Edits to a minibinder against small nuclear ribonucleoprotein E

The target was small nuclear ribonucleoprotein E.

Target sequence: MSKKVQKVMVQPINLIFRYLQNRARIQIWLYEQNNLRIEGHIIGFDEYMNLVLDDAQEVHVKNKTKKQLGRILLKGDNITLIQNVAT

Starting binder: SARERRREQIKRDLLETFEETLRRLREEGVPPDKPVPIHVPLKNDGVDVSAEEEIAVEAGGVRFQIKAGASDVIIMSTVRSLERFIADLRRQL

The predicted pose of the binder on its target:
Amino acid sequence: MSKKVQKVMVQPINLIFRYLQNRARIQIWLYEQNNLRIEGHIIGFDEYMNLVLDDAQEVHVKNKTKKQLGRILLKGDNITLIQNVAT
Amino acid sequence: SARERRREQIKRDLLETFEETLRRLREEGVPPDKPVPIHVPLKNDGVDVSAEEEIAVEAGGVRFQIKAGASDVIIMSTVRSLERFIADLRRQL
């Protein structure tokens, strides 16, 4: 039996697609930003990691405040980390 | 402590994926400054820390804050940044 080496990059797109299908709420960290994050759920994306987010919020971490943004396009080159927020 | 144990586990999971990713990107000739998404699976069996607690891992001048209960994250990085992340994580472990 050979152990198939899984591609370590194999499926970030599949995870994004899963977030879209499950309507997961996600939190997104931005390049060179340590106090501002974006939350929302993905309703569209492309191969460059540009995301259309619905019910989006600016999350101001130090102030613990949120600003409603509605539906936004977030350019992929601004994104550093994406993780699911427990719902 | 449980928190320090979780942090070290996350560091090992990051390192494993970053090393594999760097190897593949070099084999494909990806330019060193090209951003790529990286899916990092995180082992979360037996985590003794609240799932919502954020664990900080610092490497290569970047502070990753990752939920203790997370089973994966997506990180945008480059070949150049991965080299720094790997060197730092190896030193920490």
């Amino acid at each position: 039996m050979s152990k198939k080496v899984q591609k370590v990059m194999v499926q970030p797109i599949n995870l994004i697609f899963r977030y879209l299908q499950n309507r997961a709420r996600i939190q997104i960290w931005l390049y060179e930003q340590n106090n501002l994050r974006i939350e929302g759920h993905i309703i569209g994306f492309d191969e460059y990691m540009n995301l259309v987010l619905d019910d989006a919020q600016e999350v101001h971490v130090k102030n613990k405040t949120k600003k409603q943004l509605g539906r936004i396009l977030l350019k992929g080159d601004n994104i550093t980390l994406i993780q699911n927020v427990a719902t | 402590s449980a928190r320090e144990r979780r942090r070290e586990q996350i560091k090992r999971d990051l390192l494993e994926t970053f090393e594999e990713t760097l190897r593949r990107l070099r084999e494909e000739g990806v330019p060193p400054d090209k951003p790529v998404p990286i899916h990092v699976p995180l082992k979360n069996d037996g985590v003794d820390v609240s799932a919502e607690e954020e664990i900080a891992v610092e490497a290569g001048g970047v502070r990753f804050q990752i939920k203790a209960g997370a089973s994966d994250v997506i990180i945008m990085s480059t070949v150049r940044s991965l080299e720094r992340f790997i060197a730092d994580l190896r030193r920490q472990l």

All structures and binding outcomes described here were computed, and none was measured.

Trial 1 put leucine in place of the binder's Lys67 and was expected to make little difference. The leucine kept a backbone hydrogen bond to target Gln83 and added packing against target Gln83 and Val85. That extra contact brought no evident gain, and the starting design was retained.

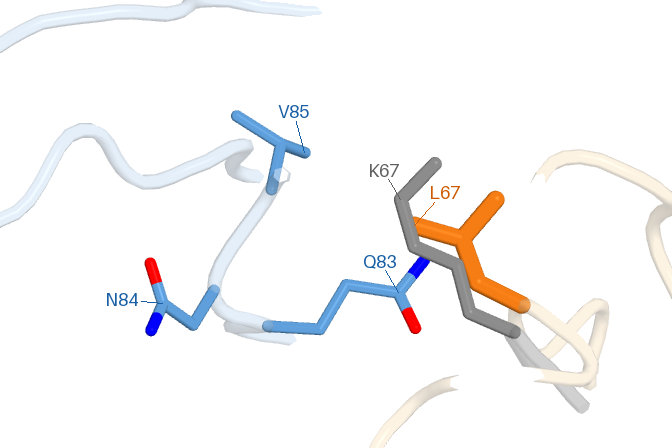
Leucine (orange) in place of Lys67 (gray), with target Gln83, Asn84 and Val85 in blue. Throughout, dashed lines are the polar contacts of just the one model drawn; some don't hold up in repeat predictions, and the text doesn't count them.

In trial 2, glycine in place of Val73 was expected to hurt badly. The valine, on the binder's fourth strand, had rested against target Gln83, and the variant could not be placed reliably on the target. Glycine has no side chain and forms strands poorly, so it may have both removed packing and loosened the strand.

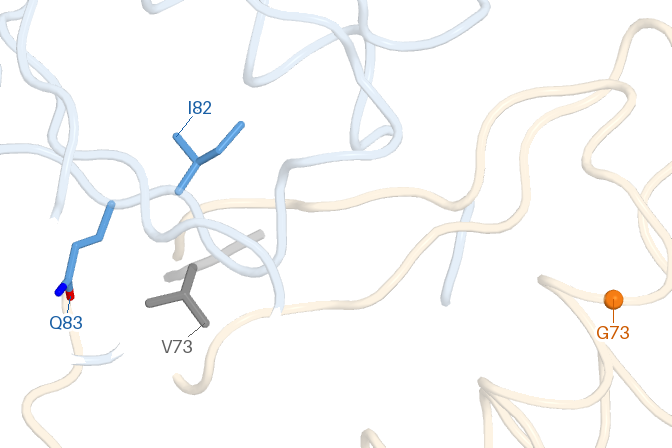
Glycine in place of Val73, laid onto the earlier design's pose, with target Ile82 and Gln83.

Trial 3 combined phenylalanine in place of His39 with tryptophan in place of Glu54, a pair expected to hurt severely. His39 had lain against target Pro12 and Leu15, and Glu54 had formed a salt bridge with target Arg37. No dependable binding arrangement emerged. Either larger side chain could have crowded the interface, but their effects could not be separated.

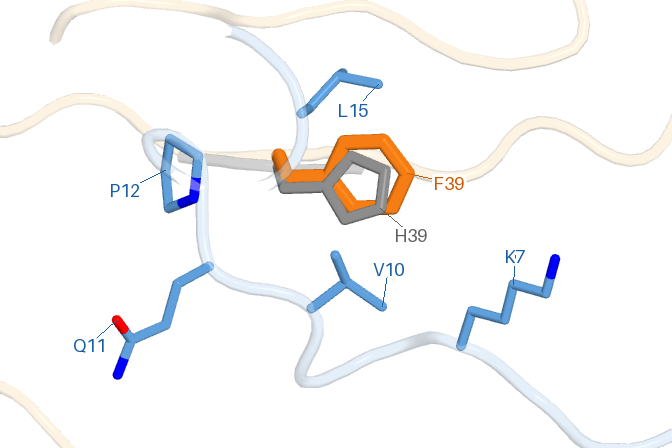
Phenylalanine in place of His39, with target Gln11, Pro12 and Leu15.

Tyrosine in place of Ile74, in trial 4, was expected to hurt greatly. Ile74 had nestled against target Leu15 and Ile16 while its backbone hydrogen-bonded to that of target Ile82. The variant's position on the target was uncertain. A long aromatic side chain with a polar tip probably fitted this aliphatic patch poorly.

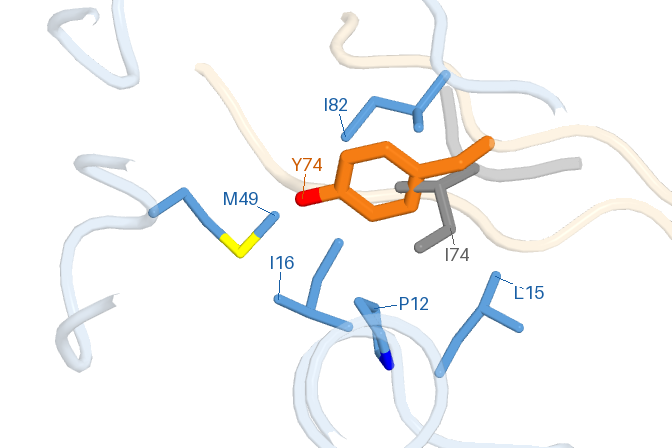
Tyrosine in place of Ile74, with target Leu15, Ile16 and Ile82.

Trial 5 put valine in place of Ile66 and threonine in place of Ile75, and was expected neither to help nor to hurt. Position 66 lost a glancing contact with target Leu81, and position 75 went from packing against Leu81 to brushing it and target Thr80. Binder Met76 gained a backbone hydrogen bond to target Tyr31, perhaps offsetting the loss. Neither edit was kept.

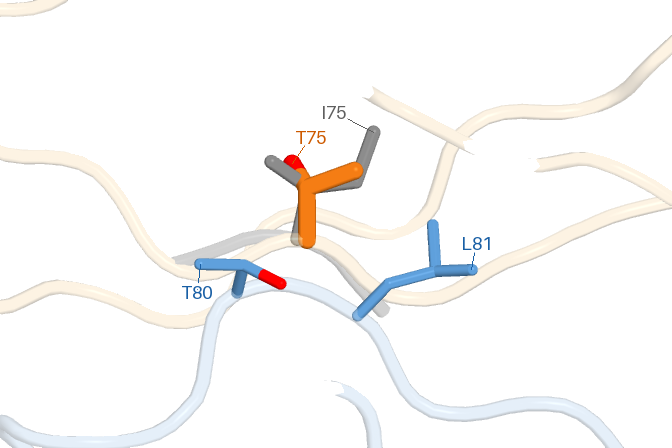
Threonine in place of Ile75, with target Thr80 and Leu81.

In trial 6, arginine in place of Pro35 and glutamine in place of Ser81 were together expected to help. Neither original residue had consistently reached the target. From its loop, Arg35 hydrogen-bonded to the backbone of target Gly76 and Ile79 and lay against target Asp77, while Gln81 only grazed target Tyr31. Arginine's long, positive side chain suits backbone carbonyls near an acidic residue, making it the likelier contributor, though it was not tested alone. Both edits were carried forward.

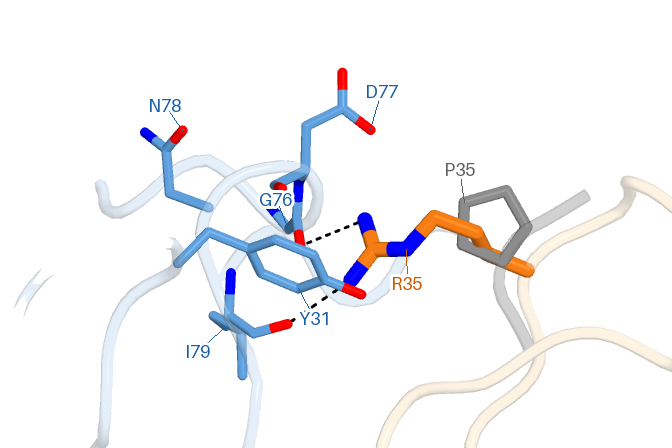
Arginine in place of Pro35, with target Gly76, Asp77 and Ile79.

Trial 7 paired arginine in place of Lys34 with threonine in place of Val62, and the combination was expected to help. Both positions had lacked a lasting contact. Now Arg34 leaned on target Tyr48, and Thr62 lightly touched target Thr80. Arginine's flat, charged end often sits well against aromatic rings, but the gain could have come from either edit. This variant became the best design so far.

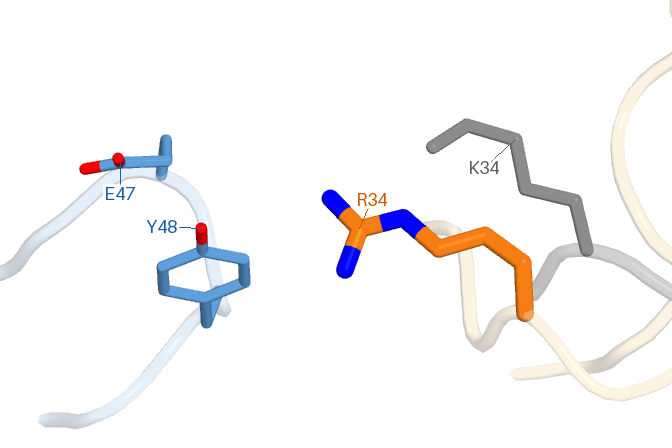
Arginine in place of Lys34, with target Glu47 and Tyr48.

With glutamine in place of Arg24 and leucine in place of Lys67, trial 8 was expected to leave binding about the same. Arg24 had no stable target contact in the best design so far, whereas Gln24 met target Val8. Leu67 again packed against target Gln83 and Val85. Binder Ile66 and Val73, however, lost their packing on target Leu81, which may have cancelled any benefit. The edits were dropped.

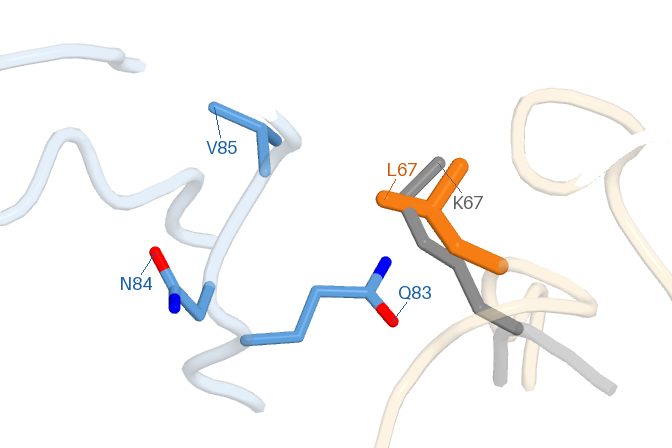
Leucine in place of Lys67, with target Gln83, Asn84 and Val85.

Trial 9, aspartate in place of Ser50 plus leucine in place of Lys67, was expected to hurt. Loop position 50 made no regular contact before or after. Leu67 made its usual contacts, but binder Phe64, Ile66 and Val73 all stopped packing against target Leu81. Since the earlier variants with Leu67 had been neutral, the aspartate or the combination may have disturbed the strands indirectly.

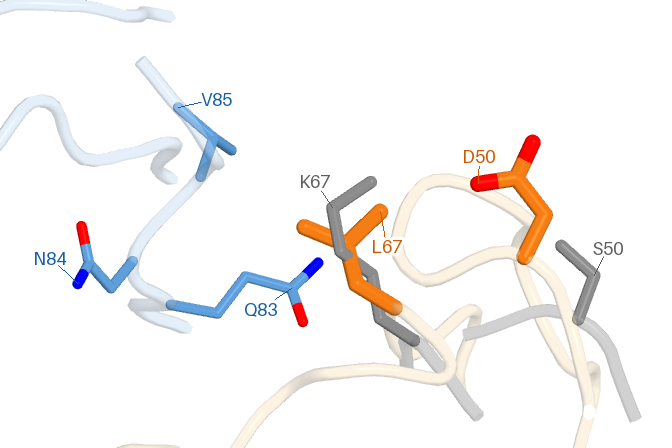
Leucine in place of Lys67 and aspartate in place of Ser50, with target Gln83, Asn84 and Val85.

Proline in place of Gln65 was expected to hurt in trial 10. On the binder's third strand, Gln65 had packed against target Trp29, hydrogen-bonded to target Arg37 and made a backbone hydrogen bond to target Gln83. Proline kept only the packing. It lacks both a polar side chain and a backbone amide hydrogen, which probably explained the lost bonds.

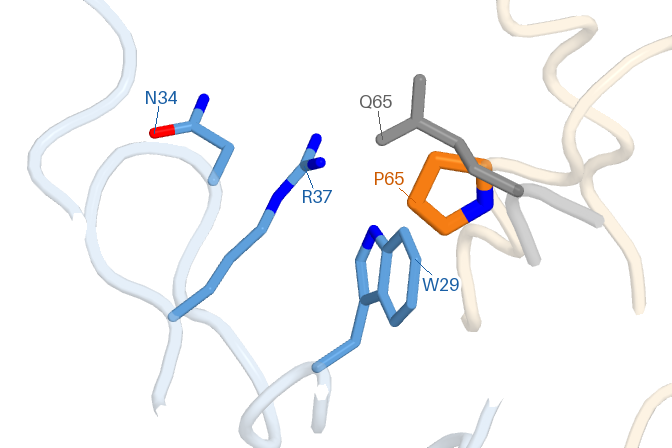
Proline in place of Gln65, with target Trp29, Asn34 and Arg37.

Trial 11 put alanine in place of Arg34 and arginine in place of Val73, and was expected to hurt a great deal. Ala34 gave up the contact with target Tyr48, and Arg73 reached target Gln83 but not Leu81. The binder also lost Glu54's salt bridge, Gln65's backbone bond to Gln83 and Ile66's packing on Leu81, although its Asp72 gained a backbone bond to target Tyr19. A large charged residue at 73 may have unsettled the strands, but the alanine could have shared the blame.

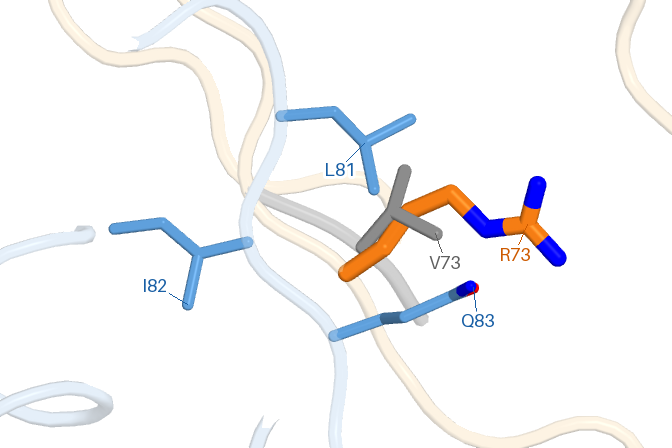
Arginine in place of Val73, with target Leu81, Ile82 and Gln83.

Trial 12 tested glutamine in place of Arg24 alone, with no appreciable change expected. Where the arginine had made no persistent contact, Gln24 skimmed target Val5 and Val8, and binder Thr21 settled against Val8. These contacts from the binder's first helix seemed to matter little, and the edit was not kept.

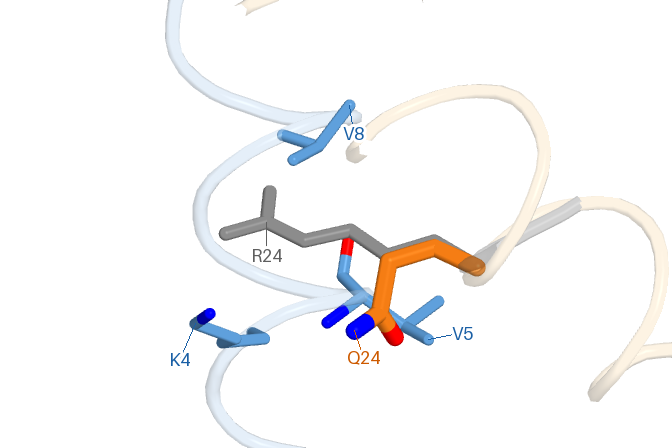
Glutamine in place of Arg24, the old binder laid onto the new pose, with target Lys4, Val5 and Val8.

In trial 13, asparagine in place of Glu16 and methionine in place of Ile75 were expected to hurt. Binder position 16 had no regular partner in either form. Ile75 had packed against target Leu81, whereas Met75 only brushed it and target Thr80. Binder Ile66 also lost its packing on Leu81, while Arg35 regained a bond to the backbone of target Gly76. Looser packing was a possible cause, but a similar loss had been tolerated with threonine in trial 5, so the contacts did not fully explain the result.

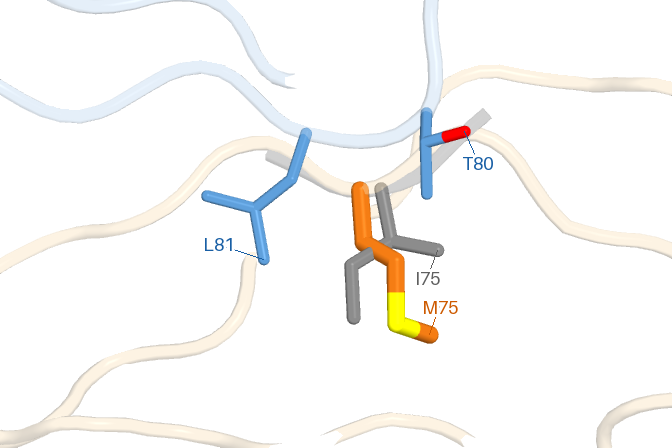
Methionine in place of Ile75, with target Thr80 and Leu81.

Serine in place of Asp72 and threonine in place of Ile74 made up trial 14, which was expected to hurt severely. Ser72 lost the aspartate's faint contacts with target Leu15 and Tyr19. Thr74 kept the backbone pairing with target Ile82, but traded packing on target Leu15, Ile16 and Ile82 for packing and a hydrogen bond with Tyr19. Binder Arg35, His39 and Val73 also lost contacts with target Ile79, Pro12 and Leu81, respectively. Together with trial 4, this suggested that position 74 needed a well-fitted nonpolar side chain, though the serine's share was unknown.

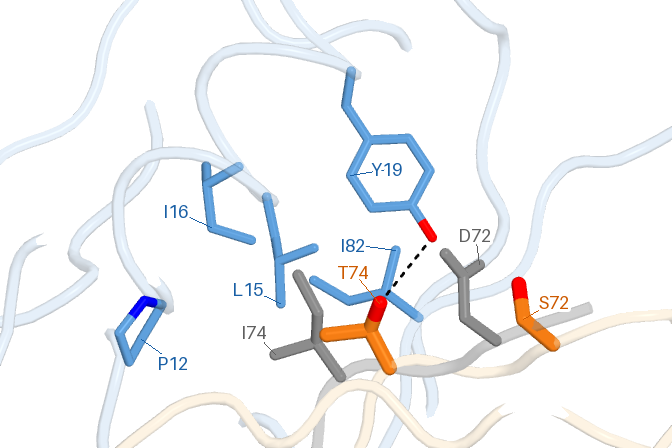
Threonine in place of Ile74 and serine in place of Asp72, with target Leu15, Ile16, Tyr19 and Ile82.

Trial 15 put leucine in place of Pro37 and lysine in place of Gln65, and was expected to hurt badly. Pro37 had sat against target Pro12 and Met49, and Gln65 had engaged target Trp29, Arg37 and Gln83. The variant gave no trustworthy complex. Leucine may have been too bulky, and lysine may have been repelled by Arg37.

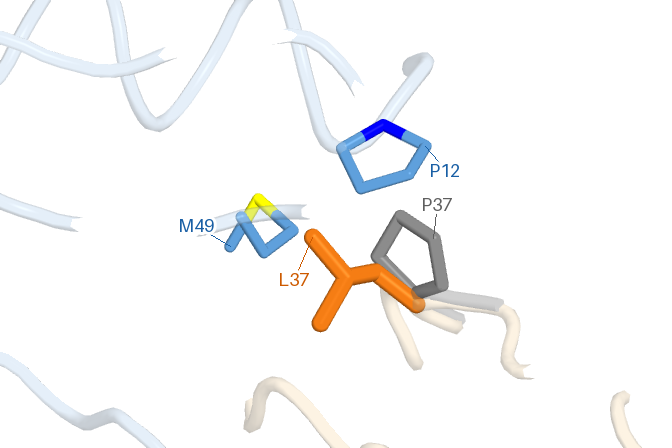
Leucine in place of Pro37, laid onto the earlier design's pose, with target Pro12 and Met49.

In trial 16, lysine in place of both Arg35 and Gln65 was expected to hurt. Lys35 kept the bond to the backbone of target Ile79 and swapped packing on target Asp77 for a bond to its backbone. Lys65 still contacted target Trp29 and Gln83, but set a positive charge beside target Arg37, where glutamine had made a hydrogen bond. Binder Val73 also lost its packing on target Leu81. Repulsion was a plausible cause, though it was not isolated.

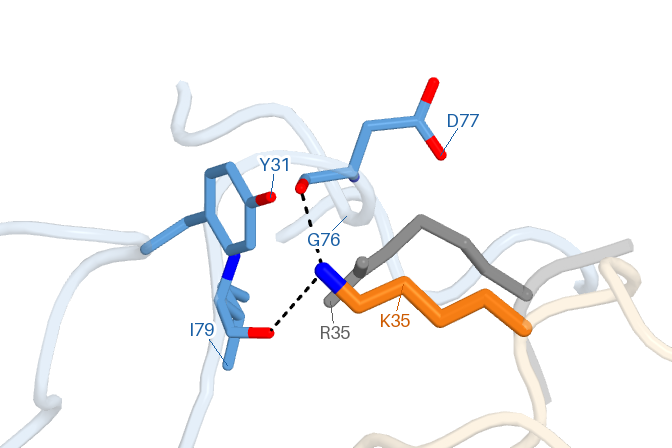
Lysine in place of Arg35, with target Gly76, Asp77 and Ile79.

Trial 17 put glutamine in place of Glu54 and was expected to help. The salt bridge to target Arg37 gave way to hydrogen bonds with target Gln27 and Gln83 and packing against target Trp29. Binder Lys67 also gained packing on Gln83 and a bond to the backbone of target Val85. An amide can both donate and accept hydrogen bonds, which probably suited the target's glutamines better than a carboxylate did. The edit was kept.

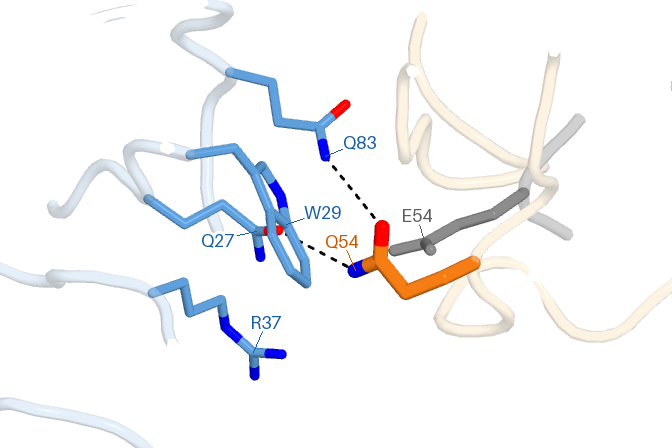
Glutamine in place of Glu54, with target Gln27, Trp29, Arg37 and Gln83.

The design from trial 17 was the best overall, carrying Arg34, Arg35, Gln54, Thr62 and Gln81. It was predicted to bind far better than the start, and its interface was modelled with confidence.

Final binder: SARERRREQIKRDLLETFEETLRRLREEGVPPDRRVPIHVPLKNDGVDVSAEEQIAVEAGGTRFQIKAGASDVIIMSTVRQLERFIADLRRQL

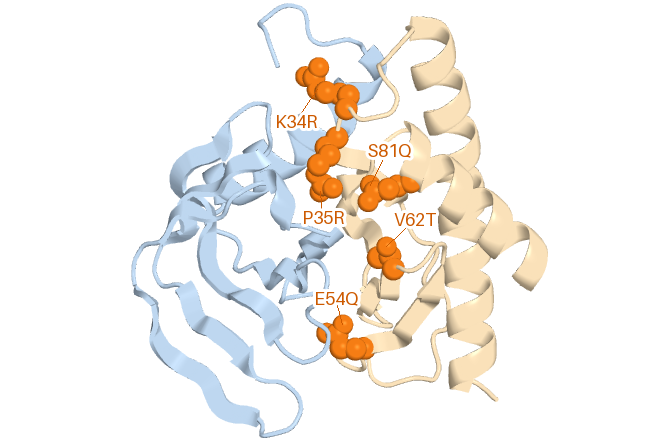
The whole final complex, with the target pale blue, the binder pale orange and the side chains that differ from the start as orange spheres.

The predictions favored a binder whose fourth strand paired, through the backbones of Ile74 and Met76, with target Ile82 and Thr80. Nonpolar side chains surrounded that pairing. Binder Ile74 met target Leu15 and Ile16, binder Phe64, Ile66, Val73 and Ile75 gathered around target Leu81, and binder Pro37 and His39 lay against target Pro12. Medium-sized, branched aliphatic residues looked especially important at positions 73 and 74.

Around this core, the predictions favored neutral amides at binder positions 54 and 65, near target Trp29 and Gln83, and arginine at 35, reaching the target backbone around Asp77. The loop arginines each arrived with another edit, and Arg34 was the less certain, since its partner shifted from target Tyr48 to Met1 in the final model. The substitutions tried at binder positions 24 and 67 offered no gain. The predictions argued against glycine at 73, tyrosine at 74 and proline at 65, and, from paired edits only, against arginine at 73, threonine at 74, lysine at 65 and bulkier residues at 37, 39 or 54.